Interviewer: The target is a BC1872 family protein from an unclassified Paenibacillus, and its site spans helices, strands and loops.

The target sequence is MIEFNSGLTNIYELTRSNLLELIDNNEILSSRSHCRRFIQHFELWPHEKQNYYIAVEVMRWIPNSPDIGYFATQDKFVSMHSFKPSECIFSAFSVYEHILIENRTSLIPCTNKGGRCWALKFDDLVIETSKTAEMAICKSSIIINYILRTKCA

The starting 70-residue minibinder is MLSLFERFAEYALRRAESPEELLRMVAAYNEHARAHQKLFGEYPDFGFDSSRPFTDADALELLRAWEARR

Designer: All structures and outcomes here are computed predictions, not measurements. Each mutant is compared with the baseline, the best design so far.

Interviewer: Does the binder mutant E10R bind better or worse?

Designer: Neither; predicted binding is about the same. In binder helix 1, glutamate grazes target S6, while arginine lies against target L8 without evident benefit. The baseline stays.

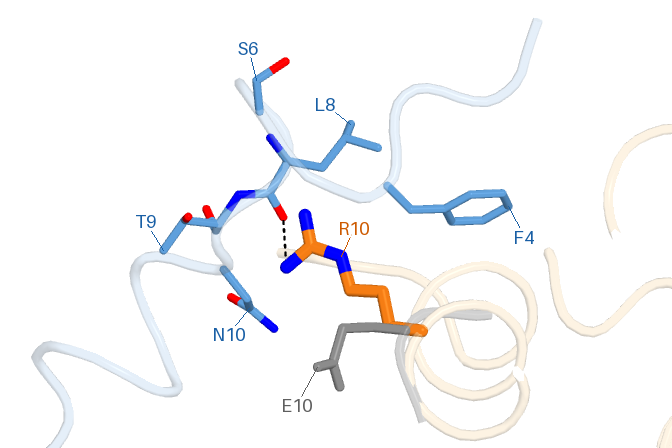
E10R near target S6 and L8, with the old side chain gray, the new one orange and target residues blue. Each close-up shows one of several predicted models, with close polar atoms joined by dashes; the text counts only contacts that most of the models share.

Interviewer: Would E61V outcompete the baseline?

Designer: Plausibly not; they are modelled as evenly matched. This helix 3 glutamate has no lasting target contact, and valine only brushes target I2 and F4.

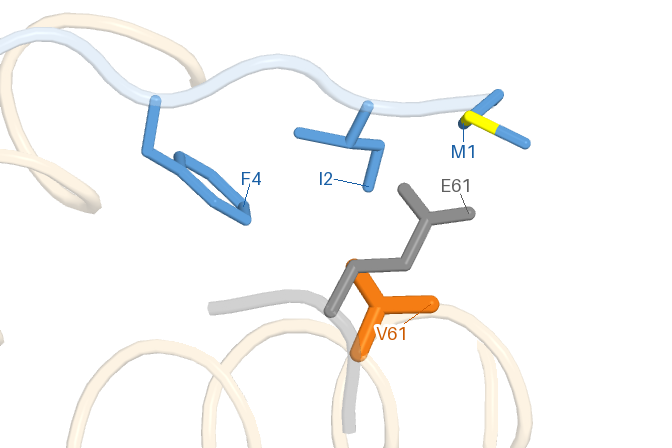
E61V beside target M1, I2 and F4.

Interviewer: True or false: A9P costs some binding.

Designer: True, binding is predicted to drop. Alanine has no steady target contact, yet the mutant cannot be placed reliably. Proline lacks the backbone hydrogen a helix needs, so it may distort helix 1.

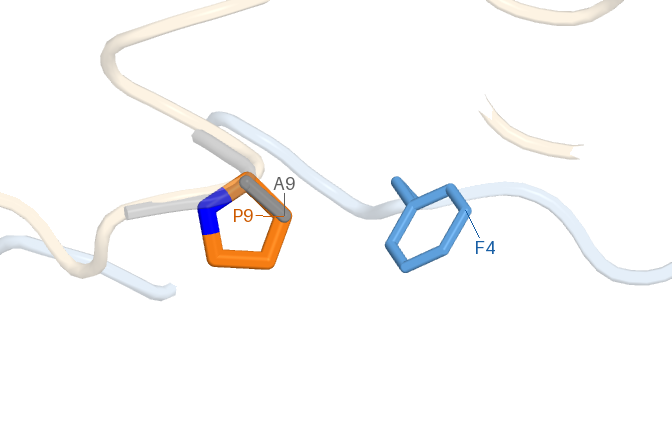
A9P laid onto the baseline pose, near target F4.

Interviewer: How does L39K affect affinity?

Designer: Predicted affinity falls sharply. This helix 2 leucine rests against target K49. The mutant has no dependable pose, but placing one positive lysine beside another plausibly causes repulsion.

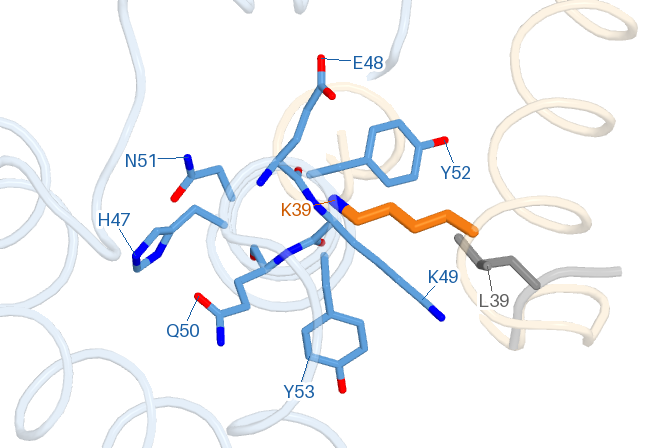
L39K laid onto the baseline pose, near target E48, K49 and Y52.

Interviewer: Is the target bound less tightly after R7G/E31R/F48I?

Designer: Yes, far less tightly in the prediction. In the baseline, binder R7 hydrogen-bonds to the backbone of target R60, while binder E31 and F48 lean on target P66 and E57, respectively. Glycine removes the bonding side chain and may loosen the helix, but the mutant's placement is uncertain and no single mutation can be blamed.

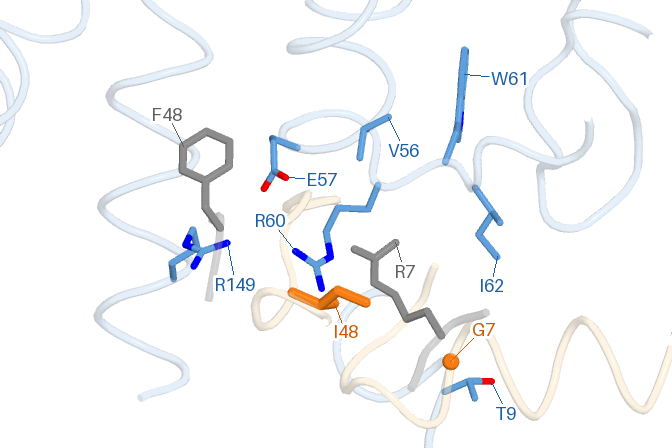
R7G and F48I laid onto the baseline pose, near target E57 and R60.

Interviewer: Is M1Y/E10H/E61T a gain-of-binding mutant?

Designer: No, the computed effect is neutral. Tyrosine keeps methionine's packing and adds hydrogen bonds to target Y12 and N145. Histidine bonds to the backbone of target N5, and threonine skims target I2 and F4. Binder L39 loses its contact with target K49, possibly offsetting these additions.

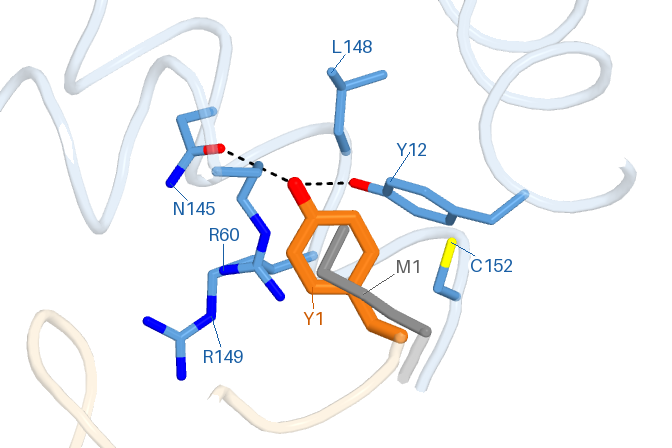
M1Y among target Y12, R60, N145 and R149.

Interviewer: Suppose I order L39N. Is it better or worse?

Designer: Better; predicted binding improves, and this becomes the baseline. Leucine's packing against target K49 gives way to a hydrogen bond from the binder's backbone, and binder Y43 gains contact with target W45. A small, neutral polar residue may suit that lysine's surroundings better than leucine or a positive charge.

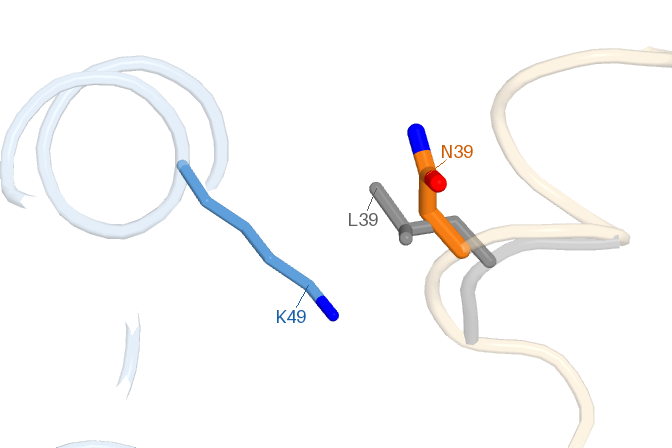
L39N beside target K49.

Interviewer: Would Y11F/H32S/G47V outcompete that baseline?

Designer: Yes, by a wide predicted margin, and all three carry forward. Binder F11 keeps tyrosine's contact with target I62 and exchanges target A72 for F71 and Q74. Binder S32 gives up histidine's hydrogen bond to target Y52 and bonds to the backbone of target S65. Where glycine only grazes target E57, valine's backbone bonds to target R149. The smaller serine may let helix 2 sit closer, but the credit cannot be divided.

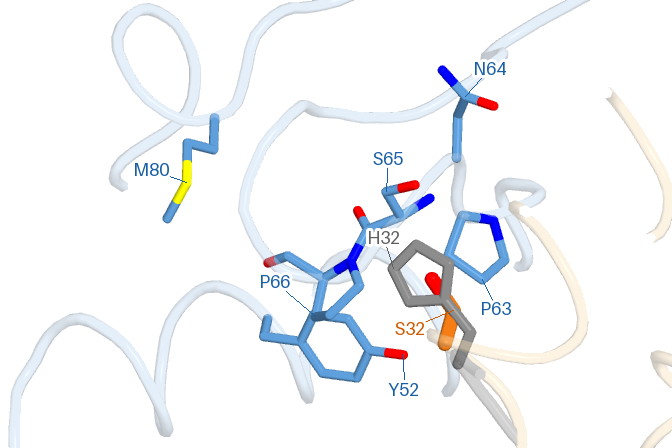
H32S among target Y52, P63 and S65.

Interviewer: True or false: A35Y sacrifices binding.

Designer: False; it gains predicted binding and becomes the baseline. Alanine in helix 2 touches target P66, whereas tyrosine reaches both P66 and Y52. Its ring probably covers surface that a methyl group cannot.

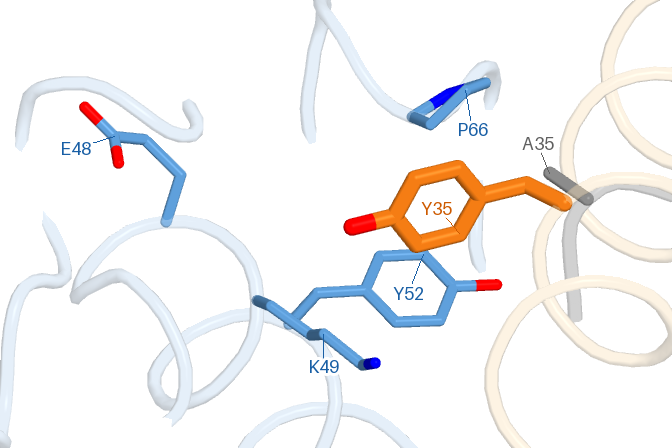
A35Y beside target Y52 and P66.

Interviewer: What does A9E do to affinity?

Designer: Nothing discernible in the prediction. Neither residue holds a target contact. Tolerance of glutamate fits the idea that proline's problem here is helix geometry.

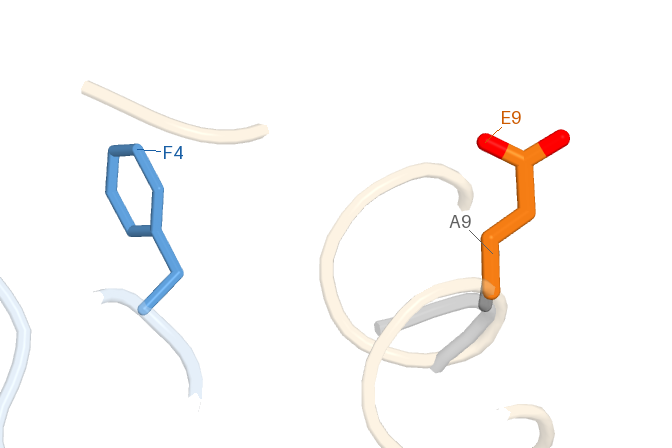
A9E near target F4.

Interviewer: Does L2S/E10S/D58L loosen the binder's hold?

Designer: No, it is expected to bind equally tightly. Binder position 2 keeps its backbone bond to target R60, binder S10 bonds to target S6, and binder L58 reaches target I2. The bond from binder V47 to target R149 disappears, so the changes may cancel.

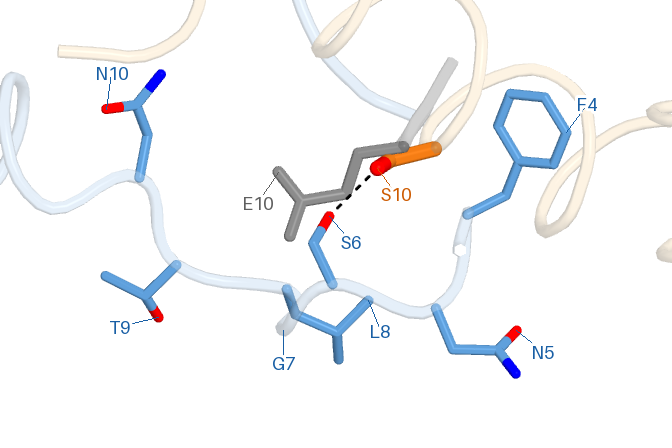
E10S near target N5 and S6.

Interviewer: Should E31R/S32H/D45P count as gaining binding?

Designer: No, it loses a great deal of predicted binding. Binder E31 and S32 both hydrogen-bond to target S65, and neither replacement does. Proline loses aspartate's backbone bond to target R149, and binder A28 loses its backbone pairing with target S65. Bulkier residues may push helix 2 off that strand, though no mutation is isolated.

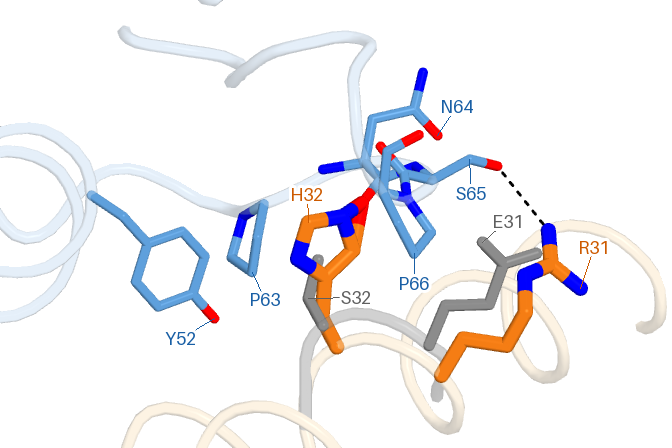
S32H and E31R near target Y52, P63, S65 and P66.

Interviewer: Is F5Y better or worse than the baseline?

Designer: Neither; modelled binding is about the same. Neither ring engages the target steadily, so the added hydroxyl appears to have no partner there.

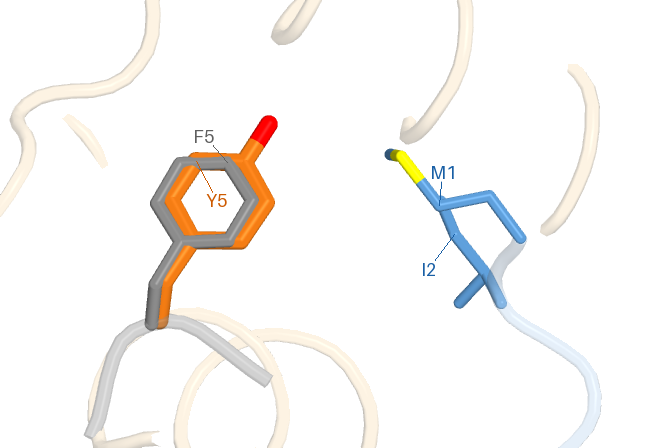
F5Y near target M1 and I2.

Interviewer: Would E10R outcompete the present baseline?

Designer: Plausibly not; the predictions are evenly matched. Arginine settles against target N5, which glutamate only brushes, but the closer contact brings no clear advantage.

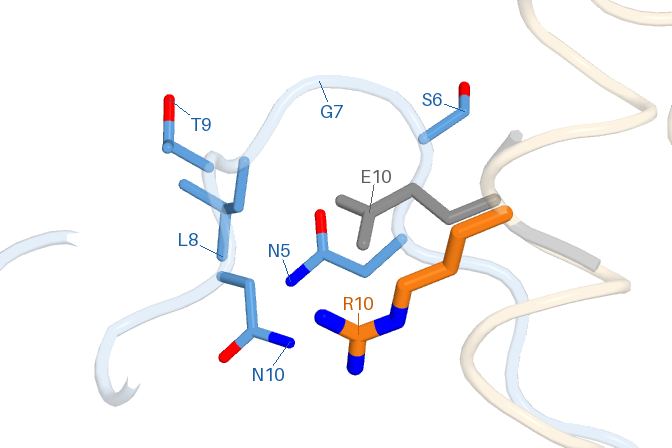
E10R beside target N5, S6 and L8.

Interviewer: True or false: L2H costs binding.

Designer: False; predicted binding is retained. Histidine adds contact with target L8, and the bond to target R60 persists. That bond uses the binder's backbone, which may explain why leucine, serine and histidine all serve.

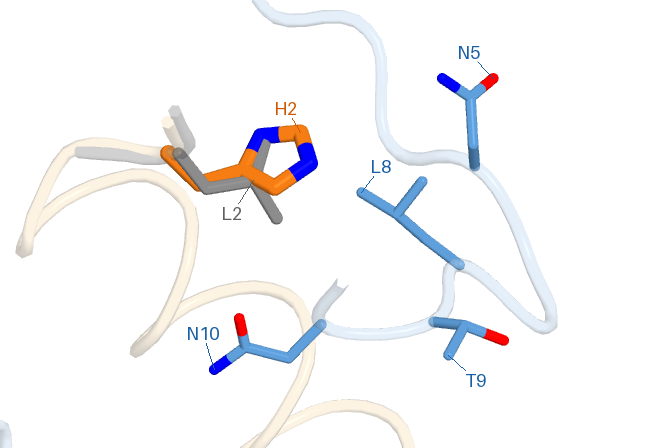
L2H near target L8, T9 and N10.

Interviewer: What is the effect of E10A/F48L/D49G on affinity?

Designer: Computed affinity shows no clear change. Leucine loses phenylalanine's packing against target E57 and R60 but keeps the backbone bond to E57. Binder position 10 still just grazes the target, and position 49 has no stable contact either way.

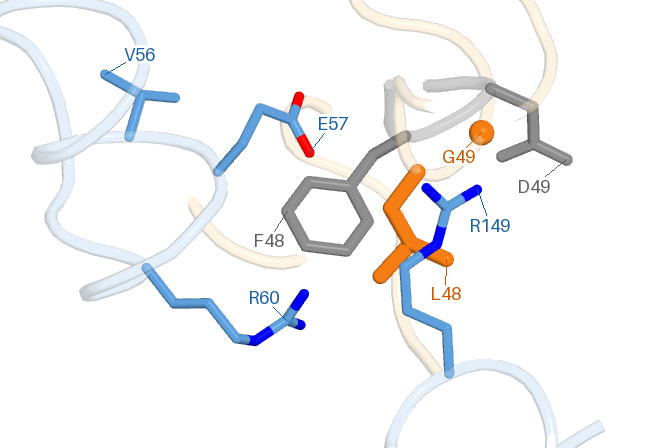
F48L and D49G near target E57, R60 and R149.

Interviewer: Is the target held less tightly after F5Q/F8I/A28L?

Designer: Yes, less tightly, as modelled. Binder position 5 still lacks steady contact, isoleucine keeps phenylalanine's contact with target I62, and leucine keeps alanine's backbone pairing with target S65. Binder L2 loses its bond to target R60. The contacts explain little; removing aromatic rings may disturb the binder's own packing.

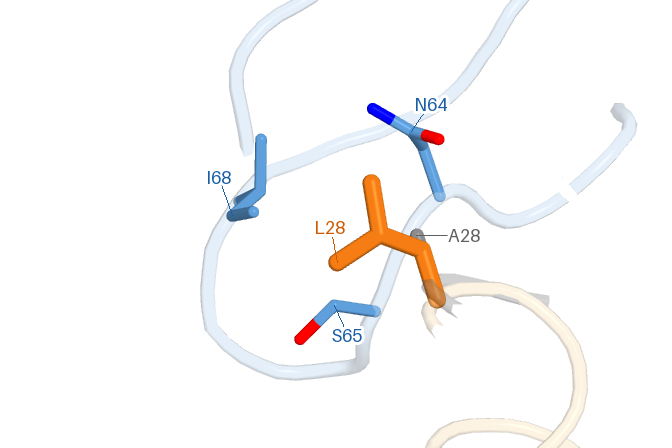
A28L beside target N64, S65 and I68.

Interviewer: Which design is best overall?

Designer: The one carrying Y11F/H32S/A35Y/L39N/G47V, predicted to bind far better than the start, with a confidently modelled interface.

Its sequence is MLSLFERFAEFALRRAESPEELLRMVAAYNESARYHQKNFGEYPDFVFDSSRPFTDADALELLRAWEARR

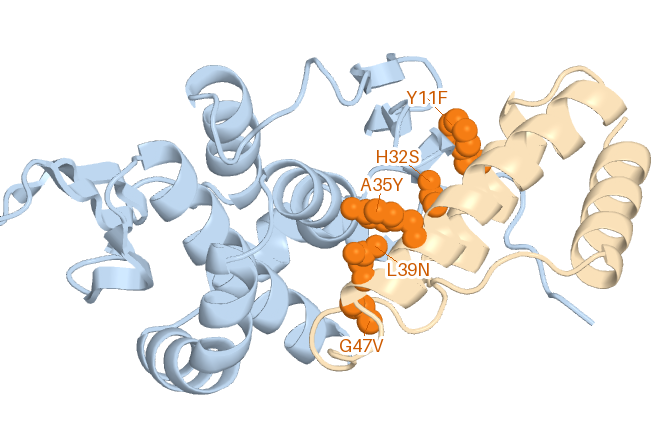
The final complex, with the target pale blue, the binder pale orange and side chains that differ from the start as orange spheres.

Interviewer: What does this target want from a binder?

Designer: The predictions favor aromatic packing supported by backbone hydrogen bonds. In helix 1, binder F8 and F11 cover target I62, while binder R7 and R15 bond to the backbones of target R60 and Q74.

In helix 2, they favor small residues at binder 28 and 32 and glutamate at 31, all engaging target S65, though that evidence comes from combined mutations. Single mutations support tyrosine at binder 35, against target Y52 and P66, and neutral asparagine at 39, beside target K49.

Binder F40, Y43 and F46, never varied, cover the target's aromatic patch around F38, W45 and Y53, while the binder's loop backbone bonds to target R149 and E57. Substitutions at binder 2, 10 and 61 make little predicted difference.

The predictions disfavor proline at binder 9, lysine at 39, and combinations that strip the hydrogen bonds to target S65, R60 or R149 together with other interface changes, such as crowding helix 2 or removing rings from helix 1.